# Replacements in a minibinder against ribosomal protein eL22B

The binder covers a surface of the target where helix, strand and loop residues meet, forming a largely hydrophobic patch with polar groups around it. The target is large ribosomal subunit protein eL22B from Dictyostelium discoideum, and the binder is a 93-residue minibinder. All structures and binding effects here are computed rather than measured.

Target sequence: MPNVQKTVVKKSHKFVIDCTAPAGKIVDVAAFEKYLHDRIKVDNKVSNLGSNVVISKDKSKIIINTTIPFSKRYLKYLTKKFLKFKQIRDFLRVVATTKNTYELRYFNIGDSESQE

Starting binder: GEKKEKISATLYVLKKNLVEIKFKDGKTVKGKLSGNLLAIQITDKEMVFIPMKKKELKKLKSLFNKYKKGKKLEYPIDIILKNGKIKEIEINQ

Predicted complex (target, then binder):
């Protein structure tokens, strides 16, 4: 059975992590930007972004521009790990608002949902 | 310059790490302790975070340890505001 593979055309992808709600309170957006820069793996190696993945900050939003295939869910994973590393995971949800955007929102206190 | 106020309120333990604070005007807000950080939800979109000092953190953890399901325990507290914003909580004995 022949494998039919579509030629992959390089294109730019833009992802946004909107930290507007917690920025300046419990989320240090600069620290989060650095965390992503240091932890995103390219070719299974951390700190190997080169020009393929460019991370920038626009006020309280983190912008990730890529020219390689890149998983939005991978950003959600790393975001949740950052929140856990900073011991603030209990306060913040990572919510998909558009196909390319995550938003950090506070949990409502008193919503008793034990997930783990 | 900086305006400091102290107001009295009542803290209720709702369950482990979950509290309700009742102000004199009858308004209530909920709070959650995680680590040394007490989060107080002012509105659906606004949260205040209080880094609990060692002494007050120990008191608060002791109150959670006394929690028993179905028993609502209440404790007098003082709330310290700076420029109208909640900054500290003191748990009175």
């Amino acid at each position: 059975m022949p494998n039919v593979q579509k030629t992959v055309v390089k294109k730019s992808h833009k992802f946004v992590i909107d930290c507007t709600a917690p920025a300046g309170k419990i989320v240090d957006v600069a620290a989060f930007e650095k965390y992503l820069h240091d932890r995103i793996k390219v070719d299974n190696k951390v700190s190997n972004l080169g020009s393929n993945v460019v991370i920038s900050k626009d006020k309280s939003k983190i912008i990730i521009n890529t020219t390689i295939p890149f998983s939005k869910r991978y950003l959600k994973y790393l975001t949740k790990k950052f929140l856990k590393f900073k011991q603030i995971r209990d306060f913040l949800r990572v919510v998909a608002t558009t196909k390319n955007t995550y938003e950090l929102r506070y949990f409502n206190i008193g919503d008793s949902e034990s997930q783990e | 310059g900086e305006k400091k106020e102290k107001i009295s309120a009542t803290l209720y333990v709702l369950k482990k790490n979950l509290v309700e604070i009742k102000f004199k005007d009858g308004k209530t807000v909920k709070g959650k302790l995680s680590g040394n950080l007490l989060a107080i939800q002012i509105t659906d979109k606004e949260m205040v975070f209080i880094p609990m000092k060692k002494k007050e953190l120990k008191k608060l953890k002791s109150l959670f340890n006394k929690y028993k399901k179905g028993k609502k325990l209440e404790y007098p507290i003082d709330i310290i505001l700076k420029n109208g914003k909640i900054k500290e909580i003191e748990i009175n004995q």

In the starting model, binder L37 and A39 rest against target F91, while binder F49 touches target I26, F91 and Y106. Binder K30, K32, Q41 and M47 gather around target I109. Each mutant is built on, and compared with, the best design so far, called the template.

## S34Y

Does S34Y hurt the binder's predicted binding?

Prediction: No, binding is essentially unchanged.

On binder strand 3, S34 hydrogen-bonds to target D90 and lies against D90 and F91. Tyrosine keeps both neighbours but gives up the hydrogen bond. Elsewhere, binder L37 leaves target F91, while binder F49 reaches target K25 and binder K69 forms a salt bridge with target E116. These gains and losses may offset each other. The template keeps S34.

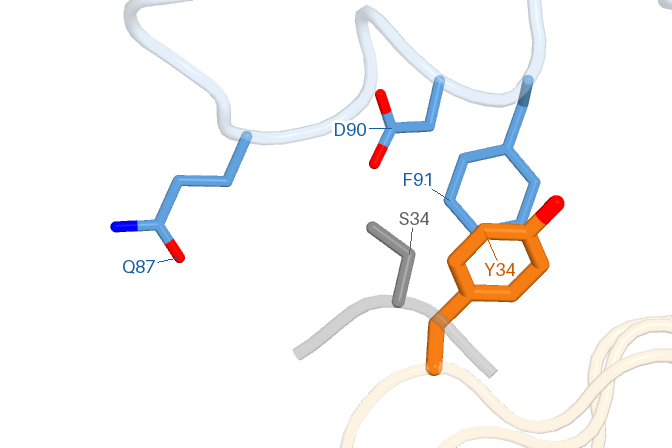
S34Y beside target Q87, D90 and F91, with the old side chain in gray, the new one in orange and target residues in blue. Only one of the repeated predictions is pictured each time, with dashes for its possible hydrogen bonds; the text counts only contacts that most of the models share.

## Y75A

In which direction does the modelled affinity move with Y75A?

Prediction: Nowhere; it stays about where it was.

Position 75, on binder strand 6, makes no steady target contact as either tyrosine or alanine, which probably explains why the ring is dispensable. A salt bridge appears between binder E46 and target K25 without evident benefit. The replacement is not kept.

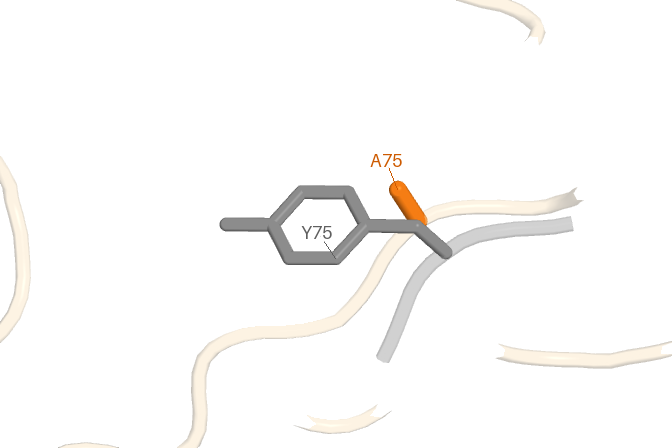
Y75A, with no target residue near enough to be drawn.

## I40N

How would you characterise the impact of I40N on the modelled bound state?

Prediction: The bound state is destabilised.

I40, on binder strand 4, only grazes target I109, and asparagine makes no lasting contact. Binder L18 also shifts from target G110 to E113. Such small changes hardly explain the result. Possibly the isoleucine supports the binder's own hydrophobic packing, which a polar amide would disturb. I40 stays.

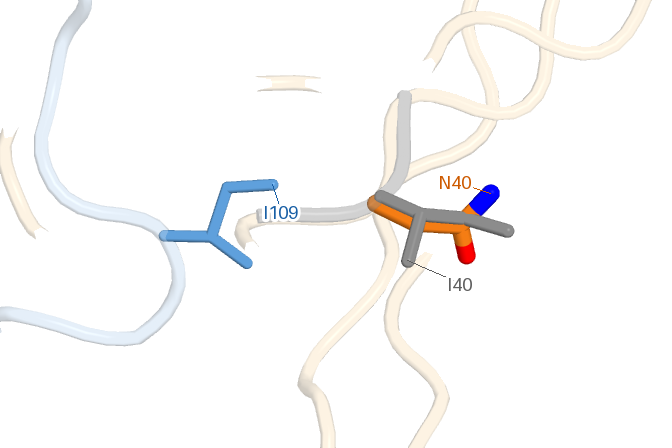
I40N near target I109.

## G31A/F49I

Is predicted binding increased, decreased or unchanged with G31A/F49I?

Prediction: Decreased, by a large margin.

In the template, G31 on strand 3 brushes target I109, and F49 on strand 5 sits against target I26, F91 and Y106. The mutant cannot be placed reliably on the target, so its contacts are unknown. Losing the ring may leave a gap, and adding a methyl at 31 may crowd its surroundings, but this pair cannot apportion the blame. Neither is kept.

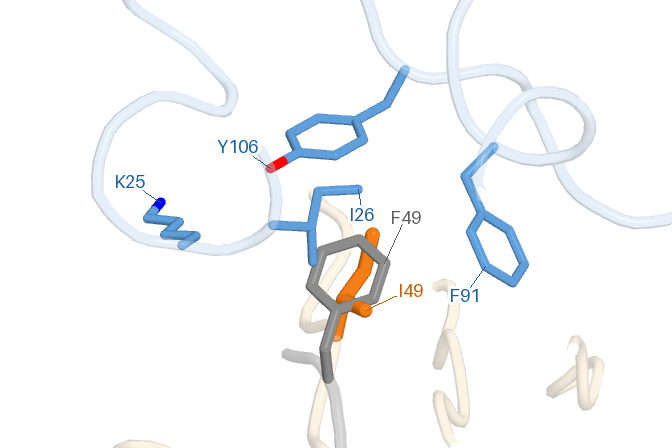
F49I with target K25, I26, F91 and Y106.

## I40W/Q41M

What does I40W/Q41M do to the expected affinity?

Prediction: It reduces it.

Both positions lie on binder strand 4. I40 scarcely meets target I109, whereas Q41 leans on it and hydrogen-bonds to its backbone and to target N108. The mutant yields no trustworthy bound arrangement. Methionine cannot reproduce the amide's hydrogen bonds, and tryptophan may be too bulky at 40, so either could be responsible. The template is unchanged.

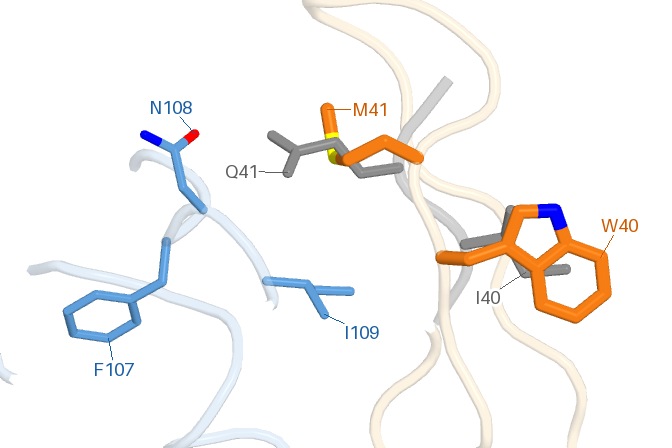
I40W/Q41M with target F107, N108 and I109.

## K15Y/L18D

Does K15Y/L18D hurt binding in the model?

Prediction: No, binding is about the same.

Position 15, on binder strand 1, has no steady target contact before or after. On strand 2, aspartate gives up the contact of L18 with target G110. Binder K30 moves from target I109 to G110, and binder Q41 loses its hydrogen bond to N108 and its packing against I109. Perhaps in compensation, binder S34 bonds to the backbone of target Q87, and binder L37 reaches target I26. Neither replacement is carried forward.

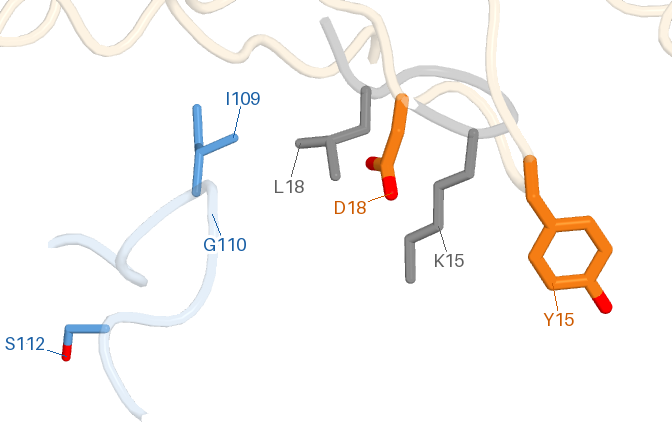
K15Y/L18D with target I109, G110 and S112.

## K32M

Which way does the computed affinity move with K32M?

Prediction: Upward.

K32, on binder strand 3, lies against target I109. Methionine keeps that contact and adds target F91, while binder Q41 gains a hydrogen bond to the backbone of target F107. A flexible, uncharged side chain probably suits the space between two hydrophobic residues better than lysine, whose charged tip prefers water. K32M joins the template.

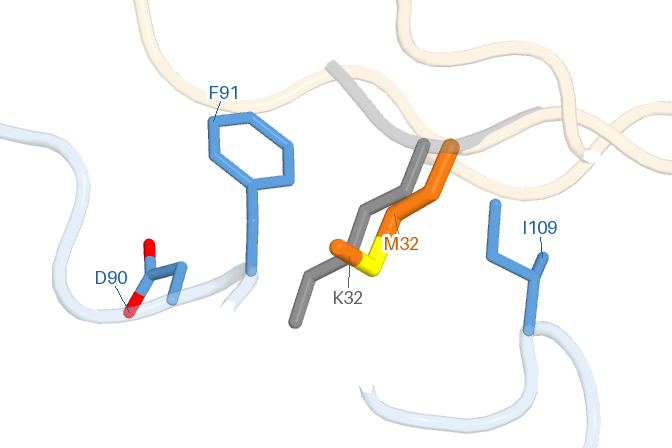
K32M with target D90, F91 and I109.

## F49I

How does F49I on its own affect the modelled bound state?

Prediction: The bound state is destabilised.

Isoleucine on binder strand 5 still touches target I26 and F91 but no longer reaches Y106. New contacts form from binder L37 to target Q87, E46 to K25 and M47 to F91, apparently without making up the loss. The broad phenyl ring seems better able to span this patch. F49I may therefore have contributed to the G31A/F49I result, although that template differed. F49 stays.

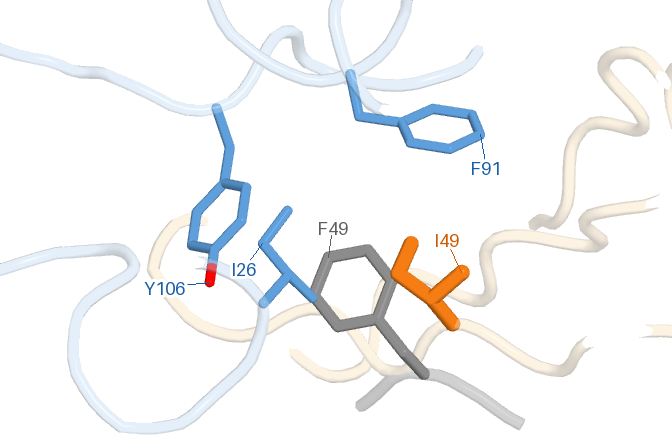
F49I with target I26, F91 and Y106.

## M47W

Would you classify predicted binding with M47W as increased, decreased or unchanged?

Prediction: Increased.

M47, on binder strand 5, rests on target Y106 and I109. Tryptophan retains both and restores a backbone hydrogen bond to target K25 seen in the starting design, though binder Q41 loses its bond to target F107. The larger, more rigid indole may fill this site better and steady the strand. The template now carries K32M/M47W.

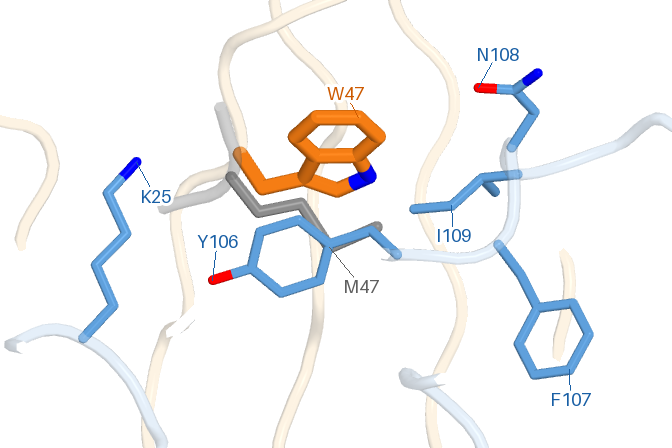
M47W with target K25, Y106, F107, N108 and I109.

## K15E

Does K15E hurt the computed binding?

Prediction: No, it is essentially unchanged.

Lysine and glutamate at binder position 15 both just skim target S112, so reversing the charge probably has little to act on. Binder M32 loses contact with target I109 at no apparent cost. The template keeps K15.

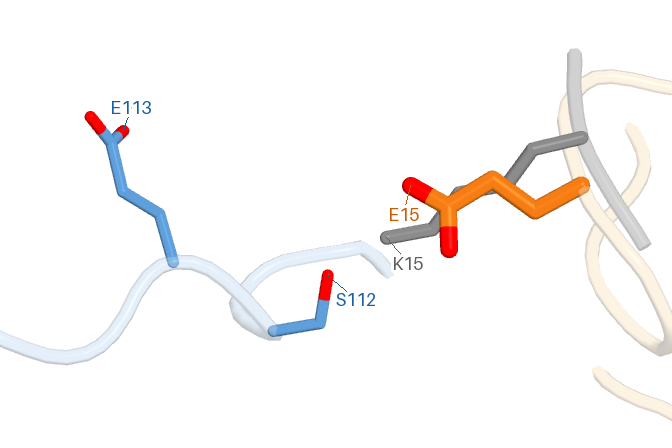
K15E near target S112 and E113.

## K15S

In which direction does the expected affinity move with K15S?

Prediction: It stays put, more or less.

Serine loses even the faint contact of binder K15 with target S112. Binder L18 also parts from target G110, and binder S34 no longer packs against target D90. Together with K15E, this suggests that side chain 15 contributes little. The serine is not kept.

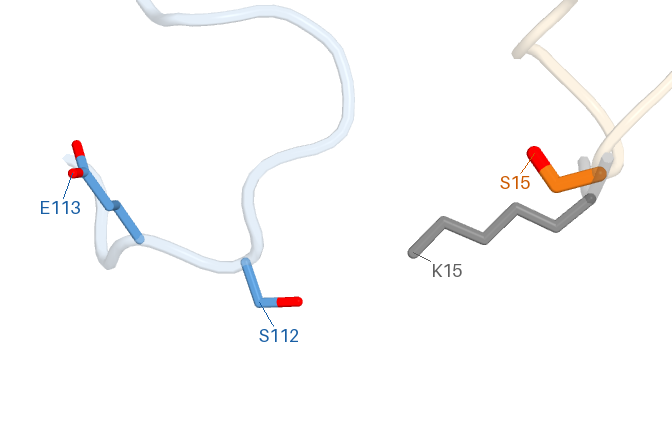
K15S near target S112 and E113.

## K69R

What is the impact of K69R on the modelled bound state?

Prediction: It is probably destabilised.

In this template, binder loop residue K69 forms a salt bridge with target E116. Arginine keeps the charge but holds no steady target contact. Binder K15 instead pairs with E116 and hydrogen-bonds to target S114. The guanidinium group may fit the local geometry less well, but with one salt bridge traded for another, the contacts give no clear explanation. K69 stays.

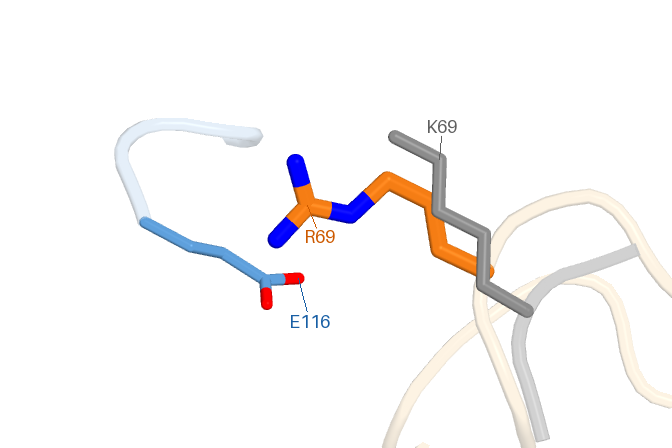
K69R near target E116.

## K15E/G35H

What does K15E/G35H do to the predicted affinity?

Prediction: It raises it.

G35, in a binder loop, has no steady target contact, whereas histidine settles against target Q87. Glutamate at binder position 15 loses a marginal contact with target S112. Since K15E alone is neutral on the same template, histidine is the likelier source of the gain, perhaps by extending the interface onto its polar rim. G35H is not tested alone, so cooperation remains possible. Both replacements enter the template.

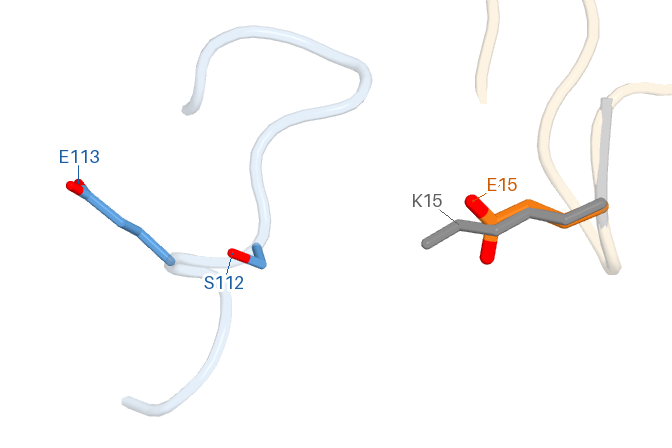
K15E with target S112 and E113.

## K3Y/D44N

Does K3Y/D44N hurt the modelled binding?

Prediction: No, binding is much the same.

Both positions are in binder loops, and position 3 has no steady target contact either way. D44 only brushes target N108, while asparagine lies against target S114 and hydrogen-bonds to it and to the Q115 backbone. Binder Q41 gains a bond to target S112, but binder W47 loses target I109. Hydrogen bonds to the target's polar tail may do little more than replace bonds to water. Neither replacement is kept.

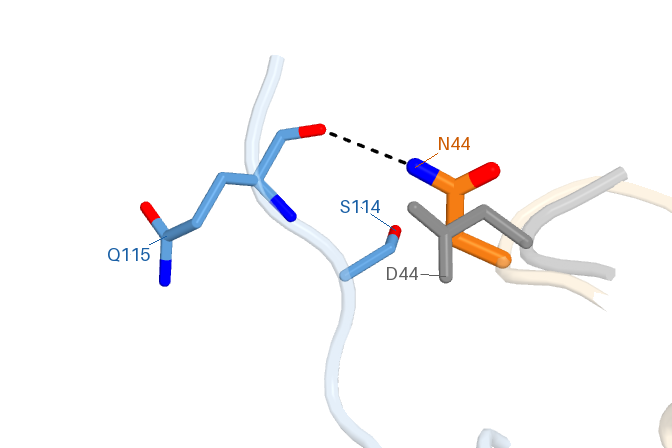
D44N with target S114 and Q115.

## H35Y

Which way does the computed affinity move with H35Y?

Prediction: Downward.

Both rings in this binder loop lie against target Q87. With tyrosine, binder W47 loses target I109 and binder F49 loses target K25, although binder L18 gains I109. The longer side chain may nudge the binder away from its favoured seating. H35 stays.

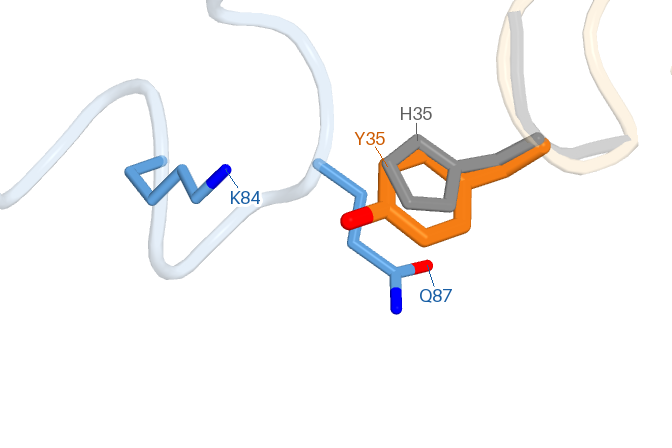
H35Y with target K84 and Q87.

## The resulting design

The best design carries K15E/K32M/G35H/M47W. It is predicted to bind far better than the starting binder, and its interface is modelled with confidence.

Final binder: GEKKEKISATLYVLEKNLVEIKFKDGKTVKGMLSHNLLAIQITDKEWVFIPMKKKELKKLKSLFNKYKKGKKLEYPIDIILKNGKIKEIEINQ

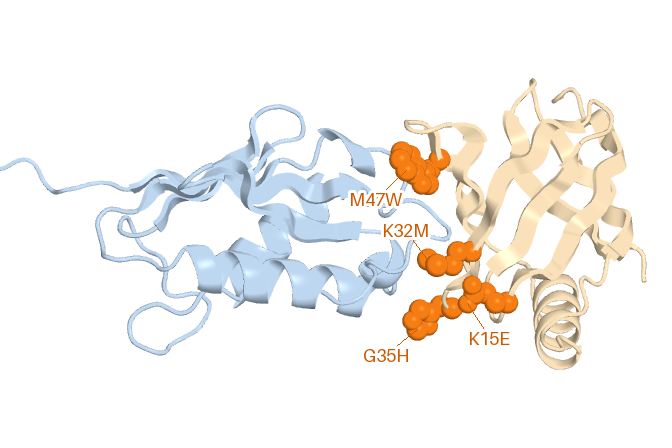
The whole final complex, with the target in pale blue, the binder in pale orange and side chains that differ from the start as orange spheres.

## What this target wants from a binder

The predictions favour broad hydrophobic coverage of target I26, F91, Y106 and I109. On the binder, that means phenylalanine at 49, tryptophan at 47 and flexible, uncharged methionine at 32, with L37 and A39 alongside. At the rim, they favour histidine at 35, against target Q87, over tyrosine and probably over glycine.

Binder S34 and Q41 supply hydrogen bonds to target D90 and N108, though each bond can disappear without a net predicted cost. Replacements at binder positions 3, 15, 18, 44 and 75 show little effect in the combinations tried, and extra polar contacts with the target's tail bring no evident gain.

The predictions argue against shrinking F49 to isoleucine, putting asparagine at 40, the pairs G31A/F49I and I40W/Q41M, and, less certainly, arginine at 69.